The target was an acetyltransferase (GNAT) domain-containing protein from Betaproteobacteria.

Target sequence: MTMTTTTTTTTTTAATTPAAAAAAAIVVGLAGADDLAWANARYADIDFLPSKAADLIAIARVDGVAAGLGRVVAVADGEGELGGMYVLDGFKGLGLARRIIAFLRDNSGCHTLYCLPFAELAALYQSMGFAPVANDTAVPAAVAAKHRWCNSHYGKPVLLLRRGKPTHPHHSHHSHPPHLPQPG

Starting antibody Fv, numbered sequentially along each chain: VH: EVKLVESGGGLVQPGGSRKLSCAASGFTFSDYYMAWVRQAPGKGPEWVAFIDLFTGEAYYADTVTGRFTISRENAKNTLYLEMSSLRSEDTAMYYCARVLIRGISPVAMDYWGQGTSVTVSS VL: DVVMTQTPLSLPVSLGDQASISCRSSQSVLENYGYRFVHWYLQKPGQSPKLLIYKISNRFSGVPDRFSGSGSGTDFTLKISRVEAEDLGVYFCSQDDGYHYTFGGGTKLEIK

The predicted pose of the binder on its target:
């Protein structure tokens, strides 16, 4: 298995003396088998679908402490849904959601990614290369079903965004599961 | 009013096959996860099968894996359980169950039908 | 498989008593490769089970506040603060990880 690990270091000043400032290290990496129980406990806390071992889960760690997660779930051959975004309390405001999205985007191995964010998060995901689906063609049935479900069950609009090259027109598609709001 | 009505039970010989149906009404069937649960006389319930709402992926108890198939027809508001290679230990009341949802996540089984009886006996 | 063991098998009570029913899982609810929660059901004679408590301590709609659930790890408890005649029947606990469910064998609450 070949996996690209992207390490990102953000310096945070925490020094109480004039001699030095401690730097916080932010590292985003793929979850291993030992992380699945932790990830699913986090998803249970926010009433989100549990992940399976086959899902691609990214965990952001701040000074070694697990601080946020996200995932890519396969929805068709070569196609995934990027979602399950959750930044834990106490770690908000560090840009972790953006770092997790970037890591998953760059390391999923999928030629096409979908996401189903609340409309208020459109700018974030669009800045990461996601765009509204220009045509309903080739959207996997599970994605379309969740998108419809989310818009009939949540009080906020849920978008269907795609990252990948535009393809030829002419196929129907529908909805997918909600992303939990990025901590704000 | 949520209503789940099972049918298709009866007496069947070991090694036989049977297809159960569950007619749902009083709620938007296509919006809910669904399950089958069975209960042998004098025993606690035993979960049999679960079907994912969005993907249609099926999950089974170890005791029935490879012999039973759960499926649904949303256009007909109907859940199915196809049973093959039936054994005496499959004798039970079979319940169709709706799964309570919190957020998007399945939780407990909030409504159960009246059940349909399957007896596997030579 | 996660085994759910209920105690006692039979719980004789007088109306108005407090009742306490235990459920023990063979594996910690917080430990495995998925999330797991414990739920409680009541089955009255001739009826299918009805949900009482989900996710350890949340009362289902219409369930009286005399029912409460608690627990963590492997040990879970259903309490009834003042037993009424309508509470008699067999109580089942269950657990799940979102995909797979297992049930306890039951506790019969009956008049002594």
């Amino acid at each position: 298995m070949t996996m690209t690990t992207t390490t990102t270091t953000t310096t945070t000043t925490a020094a109480t003396t004039p001699a030095a400032a401690a730097a916080a290290a932010i590292v985003v990496g793929l979850a291993g088998a030992d992380d699945l129980a932790w990830a699913n406990a986090r998803y249970a806390d926010i009433d989100f679908l549990p992940s399976k071992a086959a899902d691609l889960i990214a965990i952001a760690r701040v000074d070694g402490v697990a601080a946020g997660l996200g995932r890519v779930v396969a929805v068709a051959d070569g196609e995934g849904e990027l979602g399950g975004m959750y930044v834990l309390d106490g770690f908000k405001g560090l840009g972790l959601a953006r770092r997790i999205i970037a890591f998953l985007r760059d390391n999923s191995g999928c030629h096409t990614l979908y996401c189903l964010p609340f409309a208020e998060l459109a700018a974030l995901y669009q800045s990461m290369g996601f765009a509204p689906v220009a045509n309903d063609t080739a959207v996997p049935a599970a994605v379309a079903a969740k998108h419809r479900w989310c818009n009939s069950h949540y009080g906020k609009p849920v978008l269907l965004l795609r990252r990948g090259k535009p393809t030829h027109p002419h196929h129907s598609h529908h909805s997918h599961p909600p992303h939990l709001p990025q901590p704000g | 009013e949520v209503k789940l009505v099972e049918s298709g039970g009866g007496l069947v010989q070991p090694g036989g096959s049977r297809k159960l149906s569950c007619a749902a009404s009083g709620f938007t069937f296509s919006d809910y996860y669904m399950a089958w649960v069975r209960q042998a006389p004098g025993k606690g319930p035993e979960w049999v099968a679960f079907i994912d709402l969005f993907t249609g992926e099926a999950y089974y108890a170890d005791t029935v894996t490879g012999r039973f198939t759960i499926s649904r027809e949303n256009a007909k508001n109907t859940l199915y359980l196809e049973m093959s290679s039936l054994r005496s230990e499959d004798t039970a009341m079979y319940y169709c169950a709706r799964v309570l949802i919190r957020g998007i996540s399945p939780v407990a089984m909030d409504y159960w039908g009246q059940g349909t009886s399957v007896t596997v006996s030579s | 498989d996660v085994v759910m063991t209920q105690t006692p098998l039979s719980l004789p009570v007088s109306l108005g008593d407090q009742a306490s029913i235990s459920c023990r899982s063979s594996q910690s609810v917080l430990e495995n490769y998925g999330y797991r929660f414990v739920h409680w059901y009541l089955q009255k004679p001739g009826q299918s089970p009805k949900l009482l408590i989900y996710k350890i301590s949340n009362r289902f709609s219409g369930v009286p506040d005399r029912f409460s659930g608690s627990g963590s790890g492997t040990d879970f408890t259903l309490k009834i603060s003042r037993v009424e005649a309508e509470d008699l029947g067999v109580y089942f606990c269950s657990q799940d990880d979102g995909y797979h469910y297992t049930f306890g064998g039951g506790t019969k609450l009956e008049i002594k």

All structures and outcomes here came from computed predictions, and no affinity was measured.

## Variant 1: light-chain Y33E

Light-chain Y33, in CDR-L1, packed against target L36 and made a backbone hydrogen bond to N40. The Y33E variant was predicted to gain affinity over the starting design and became the template.

E33 only grazed target A37, but its neighbours engaged more closely. Light-chain G34 formed a backbone-to-backbone hydrogen bond with A37, while Y35 added packing on target Y43 and a hydrogen bond to the F48 backbone. Removing the bulky ring probably let the loop settle against the target helix.

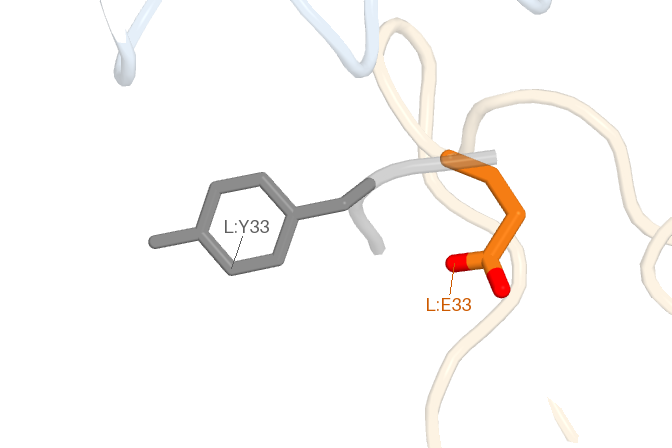
Light-chain Y33E, with the old binder laid onto the new pose and no target residue near enough to draw; close-ups show old side chains gray, new ones orange and target residues blue. Only one of the repeated predictions is pictured each time, with dashes for its possible hydrogen bonds; a bond that most other predictions lack is treated as absent in the text.

## Variant 2: heavy-chain R102E

Heavy-chain R102, in CDR-H3, lightly touched target D47. With R102E, the modelled grip on the target loosened, and the template stayed.

E102 put a negative charge near D47, and the contacts just gained by light-chain G34 and Y35 disappeared. Repulsion may have contributed, but the loss of those light-chain contacts could have mattered more.

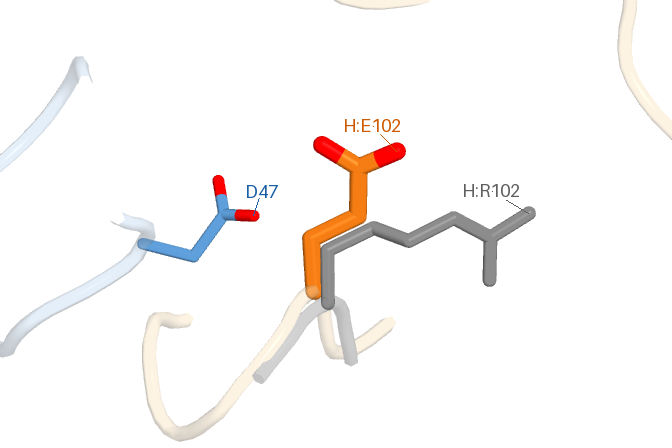
Heavy-chain R102E beside target D47.

## Variant 3: heavy-chain D31P

Heavy-chain D31, in CDR-H1, packed on target W149 and H153 and made a backbone hydrogen bond to W149. The computed verdict on D31P was destabilizing for binding, and it was dropped.

Proline kept the hydrogen bond but lost the packing on both rings. A new backbone hydrogen bond from heavy-chain G103 to H153 apparently did not compensate.

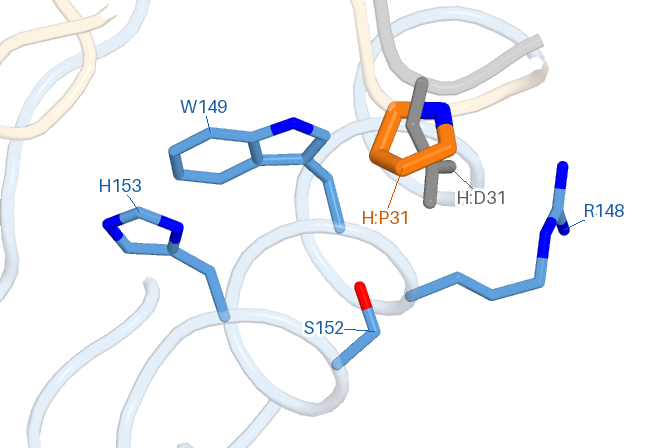
Heavy-chain D31P with target R148, W149, S152 and H153.

## Variant 4: heavy-chain S105A/light-chain N32S

Heavy-chain S105 packed on target D47, and light-chain N32 brushed A37 and W38. With S105A/N32S, the resulting antibody was predicted to bind more tightly than the template, and both replacements were carried forward.

A105 still packed on D47, whereas S32 had no steady contact. Light-chain G34 switched its backbone partner from target A37 to A41, one helical turn along. A better-seated CDR-L1 may explain the gain, but neither replacement could be credited alone.

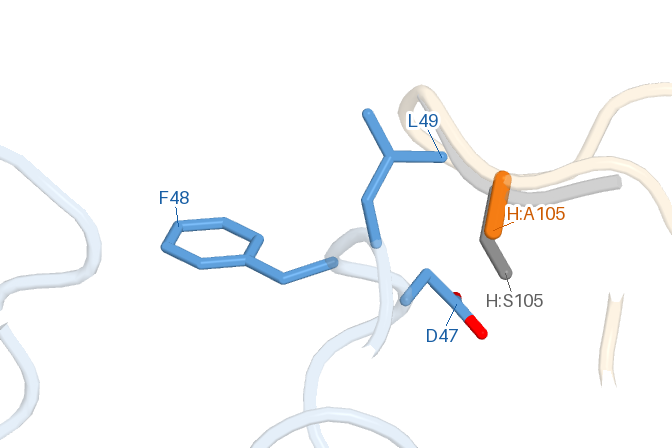
Heavy-chain S105A with target D47, F48 and L49.

## Variant 5: heavy-chain R102E

In the updated template, heavy-chain R102 still grazed target D47. R102E left the antibody a weaker predicted binder and was not kept.

The two carboxylates again lay close together. Light-chain Y99 gained a hydrogen bond to the target P50 backbone, but G34 lost its bond to A41. As before, the decline coincided with a disturbed CDR-L1, so it could not be pinned on charge alone.

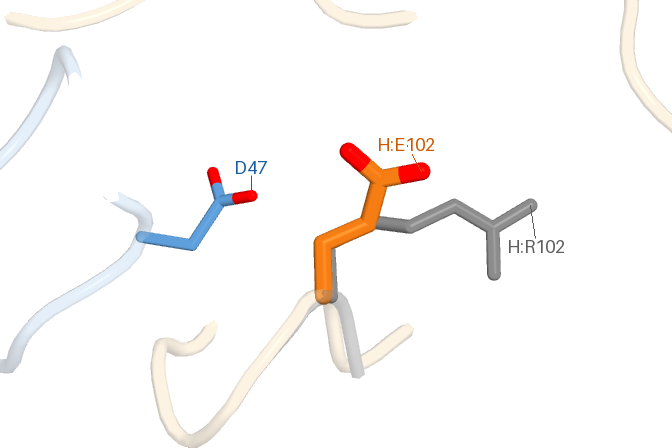
Heavy-chain R102E in the updated template, beside target D47.

## Variant 6: light-chain E31L

Light-chain E31, in CDR-L1, had no steady contact with the target. The E31L variant was expected to keep about the same affinity, so the template was unchanged.

Leucine found no lasting partner either. Exchanging a charge for a hydrophobic group probably mattered little because neither was held against the target.

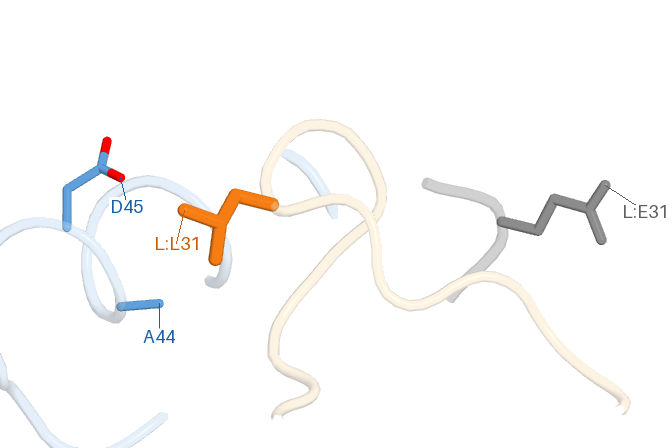
Light-chain E31L near target A44 and D45, with the old binder laid onto the new pose.

## Variant 7: heavy-chain R102E/light-chain I56T

This variant paired the replacement of heavy-chain R102, at the edge of target D47, with one at light-chain I56, a CDR-L2 residue without steady contact. The predicted grip of R102E/I56T neither tightened nor loosened appreciably, and neither replacement was adopted.

E102 still sat near D47 and T56 made no stable contact, but this time the light-chain G34 bond survived. The like charges were evidently tolerable in this model. The contacts did not explain why the pair fared differently from R102E alone.

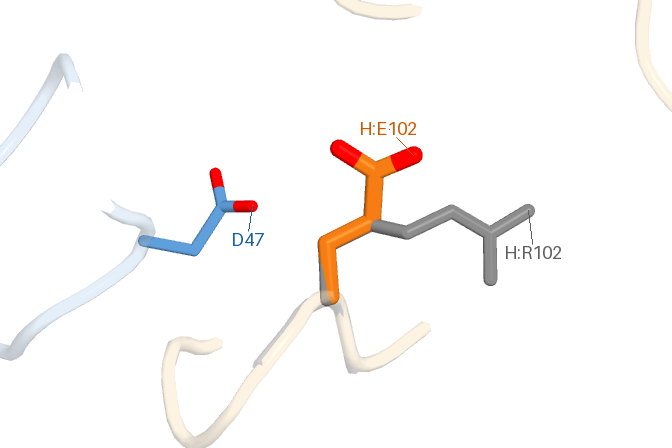
Heavy-chain R102E, from the double variant, beside target D47.

## Variant 8: heavy-chain F54E

Heavy-chain F54, in CDR-H2, packed on A145, K146 and W149 along a target helix. F54E was computed to be strongly destabilizing for binding and was discarded.

E54 merely skimmed A141 and A145, and the pose shifted. Light-chain G34 lost its bond to target A41, although Y99 gained one to the P50 backbone. The site appeared to need a broad nonpolar face to cover the alanine, the lysine's hydrocarbon stem and the indole. Glutamate could not offer one, even with a positive charge available on K146.

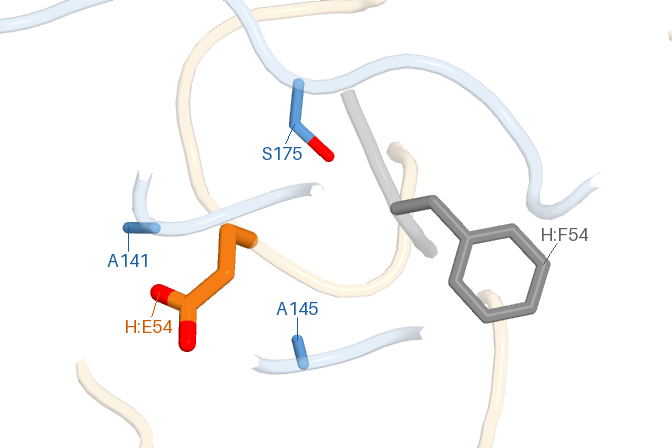
Heavy-chain F54E with target A141, A145 and S175, the old binder laid onto the new pose.

## Variant 9: heavy-chain I101R

Heavy-chain I101, in CDR-H3, packed on target W149. With I101R, the resulting antibody was a far looser binder than the template in the prediction, and the template stood.

Arginine still packed on W149, but heavy-chain I104 lost its backbone-to-backbone hydrogen bond with target D47. The compact, branched isoleucine may have supported a loop shape that a long, charged side chain disturbed. Preserving the local contact was not enough.

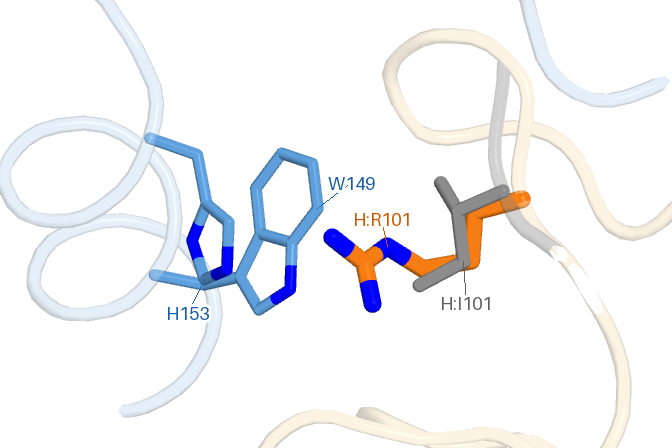
Heavy-chain I101R with target W149 and H153.

## Variant 10: heavy-chain Y33N/light-chain Y99K

Heavy-chain Y33 grazed target L49, and light-chain Y99, in CDR-L3, packed on P50. Y33N/Y99K left the antibody a much weaker predicted binder, and both replacements were set aside.

N33 had no steady contact, while K99 gave up P50 and only brushed target K52, another positive residue. Aromatic rings pack well against proline and leucine, so removing both tyrosines plausibly left this target loop poorly covered. Their separate contributions remained unknown.

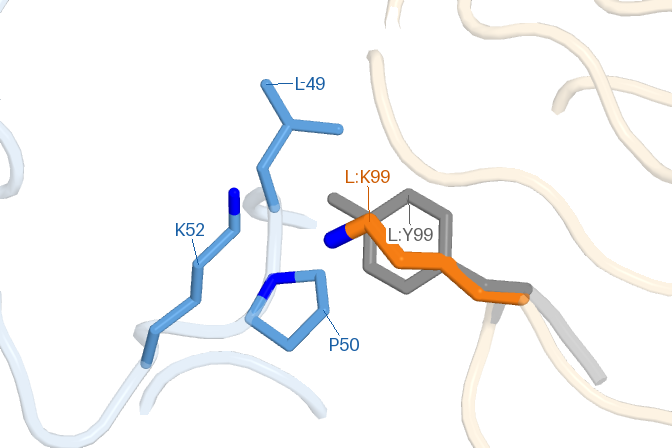
Light-chain Y99K with target L49, P50 and K52.

## Variant 11: heavy-chain L53I/I104R

Heavy-chain L53 packed on target W149. Heavy-chain I104 packed on F48, K146 and W149 and paired its backbone with that of D47. The L53I/I104R variant was predicted to lose a great deal of affinity and was not retained.

I53 still met W149. R104 kept the backbone bond and the packing on F48 and W149, and added a hydrogen bond to Y154, but it brought a positive charge near K146. Light-chain G34 also lost its bond to A41. Charge in this largely nonpolar niche was a likely liability, though the altered branching at position 53 could have contributed.

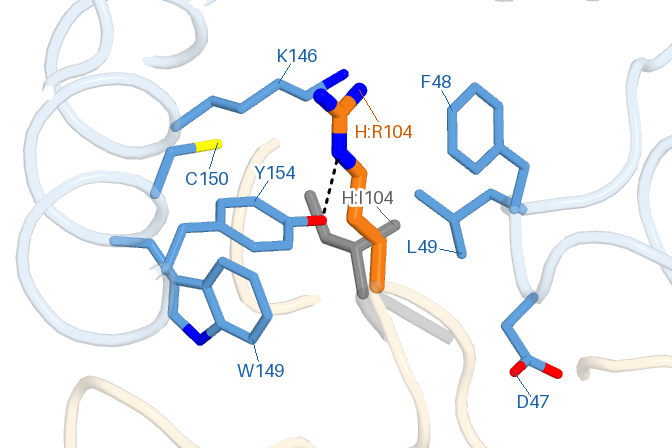
Heavy-chain I104R with target D47, F48, L49, K146, W149, C150 and Y154.

## Variant 12: heavy-chain A105G

Heavy-chain A105 packed on target D47. With A105G, the computed grip loosened, and alanine was kept.

Glycine only brushed D47 and L49. Heavy-chain R102 now packed on D47, but light-chain G34 lost its bond to A41. Removing the methyl group probably cost both a close contact and some rigidity in CDR-H3.

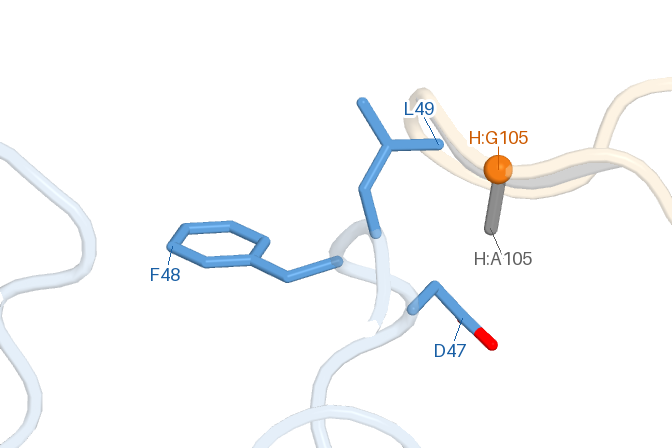
Heavy-chain A105G with target D47, F48 and L49.

## Variant 13: light-chain I56T

Light-chain I56, which had no steady target contact, was replaced on its own. The predicted verdict on I56T was neutral for binding, and the template remained.

Threonine likewise stayed out of contact, consistent with a position outside the interface. The result gave no sign that T56 had supplied a gain of its own to offset R102E in variant 7.

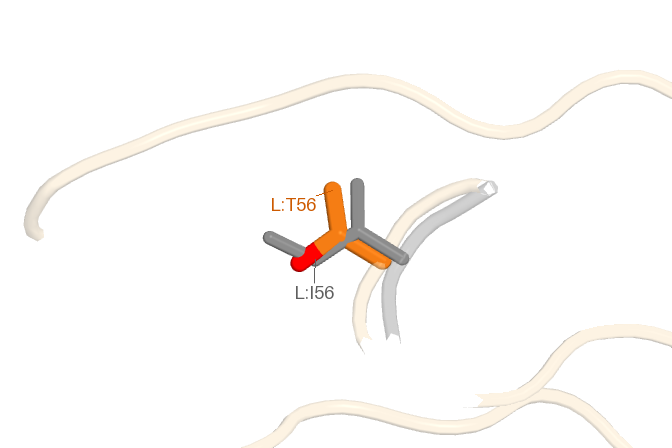
Light-chain I56T, with no target residue close enough to draw.

## Variant 14: heavy-chain F54Q/I104W

Heavy-chain F54 and I104 both packed on target K146 and W149, with F54 also covering A145 and I104 reaching F48 and the D47 backbone. With F54Q/I104W, the antibody was expected to bind far more loosely, and the pair was dropped.

The complex could not be modelled with confidence, so no new contacts could be assigned. Glutamine may have lacked the nonpolar face needed at 54, and tryptophan may have crowded the niche at 104, but the two effects could not be separated.

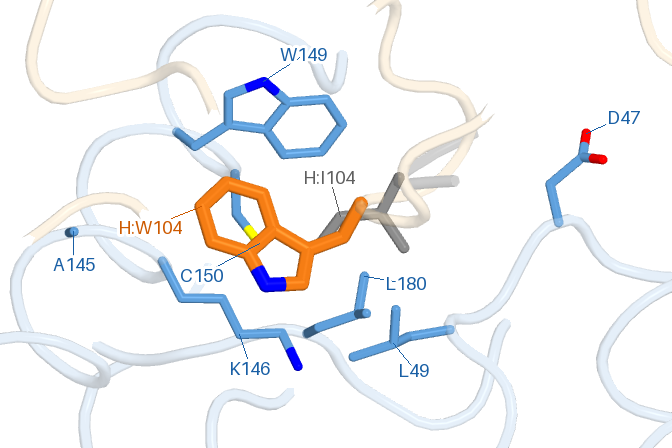
Heavy-chain I104W with target D47, L49, A145, K146, W149, C150 and L180.

## Variant 15: heavy-chain G103D/I104P

Heavy-chain G103 lightly touched target D47, W149 and Y154, next to I104 with its D47 backbone bond and packing on F48, K146 and W149. G103D/I104P left the antibody a far weaker binder in the model, and the template was retained.

The pose shifted, and P104 kept only the packing on W149. New contacts did not make up for this: D103 hydrogen-bonded to Y154, heavy-chain R102 packed on D47, and light-chain Y99 engaged K52 and the P50 backbone. Proline has no amide hydrogen to donate, and replacing glycine restricts the backbone, so either change could have reshaped the loop tip.

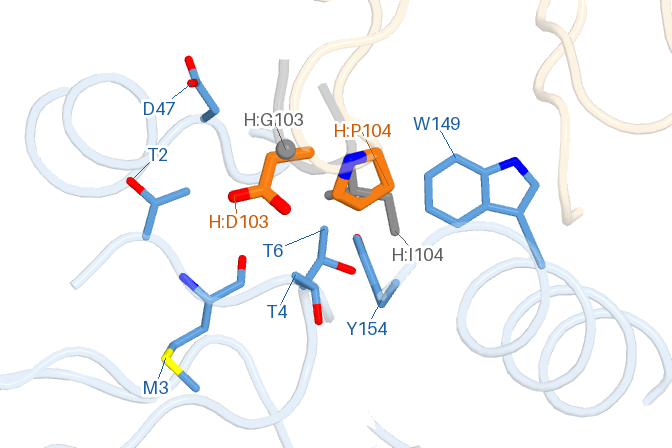
Heavy-chain G103D/I104P with target T2, M3, T4, T6, D47, W149 and Y154.

## Variant 16: light-chain S32R

Light-chain S32 had no steady contact with the target. The S32R variant was predicted to keep roughly the template's affinity, and serine stayed.

Arginine only grazed target A37. The position seemed open enough to accept a long, charged side chain without gaining from it.

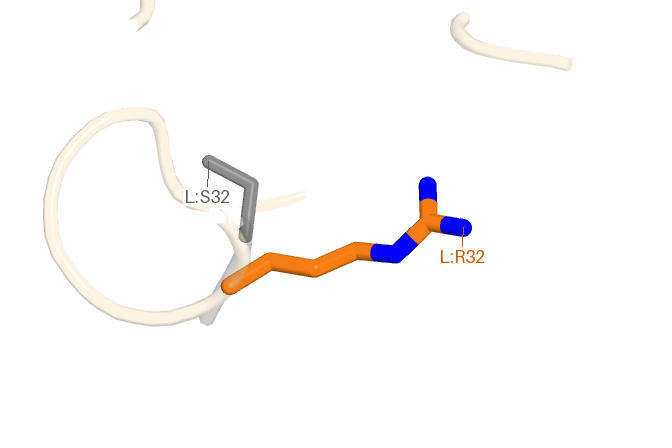
Light-chain S32R, with no target residue close enough to draw.

## The final design

The best design was variant 4, carrying light-chain N32S/Y33E and heavy-chain S105A. Its interface was modelled with confidence, and it was predicted to bind far better than the starting antibody.

Final sequence: VH: EVKLVESGGGLVQPGGSRKLSCAASGFTFSDYYMAWVRQAPGKGPEWVAFIDLFTGEAYYADTVTGRFTISRENAKNTLYLEMSSLRSEDTAMYYCARVLIRGIAPVAMDYWGQGTSVTVSS VL: DVVMTQTPLSLPVSLGDQASISCRSSQSVLESEGYRFVHWYLQKPGQSPKLLIYKISNRFSGVPDRFSGSGSGTDFTLKISRVEAEDLGVYFCSQDDGYHYTFGGGTKLEIK

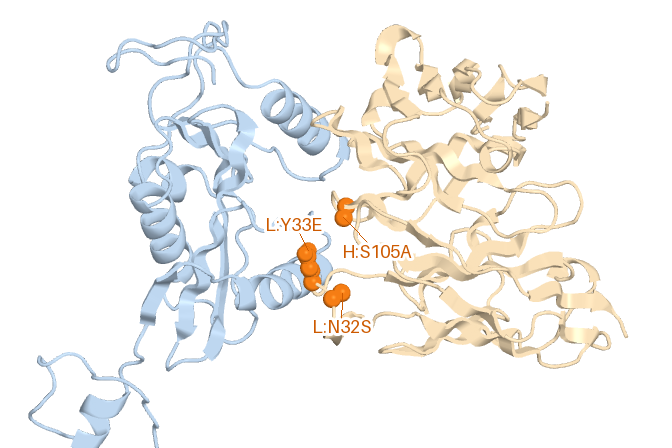
The whole final complex, with the target pale blue, the binder pale orange and side chains that differ from the start shown as orange spheres.

## What the target wanted

The predictions favored nonpolar cover around target W149, supplied by an aromatic ring at heavy-chain 54 and aliphatic side chains at 53, 101 and 104, with D31 packing alongside. At target D47, they favored an intact backbone bond from heavy-chain I104 and alanine over glycine at 105.

On the light chain, they favored glutamate over tyrosine at 33, with G34 bonded to the target A41 backbone and the rings of Y35, F37 and Y99 covering the stretch from N40 to P50. Salt bridges from heavy-chain E57 to target K52 and from light-chain K55 to target D47 persisted, though neither was tested by replacement. Light-chain 31, 32 and 56 tolerated the changes tried.

The predictions argued against charge at heavy-chain 54 or 101, proline at heavy-chain 31 and, less consistently, glutamate at 102. Every variant that altered heavy-chain I104, or removed heavy-chain Y33 and light-chain Y99, fared far worse, although each involved paired replacements. Overall, the models favored preserving the nonpolar packing and backbone pairing over trading them for new hydrogen bonds elsewhere.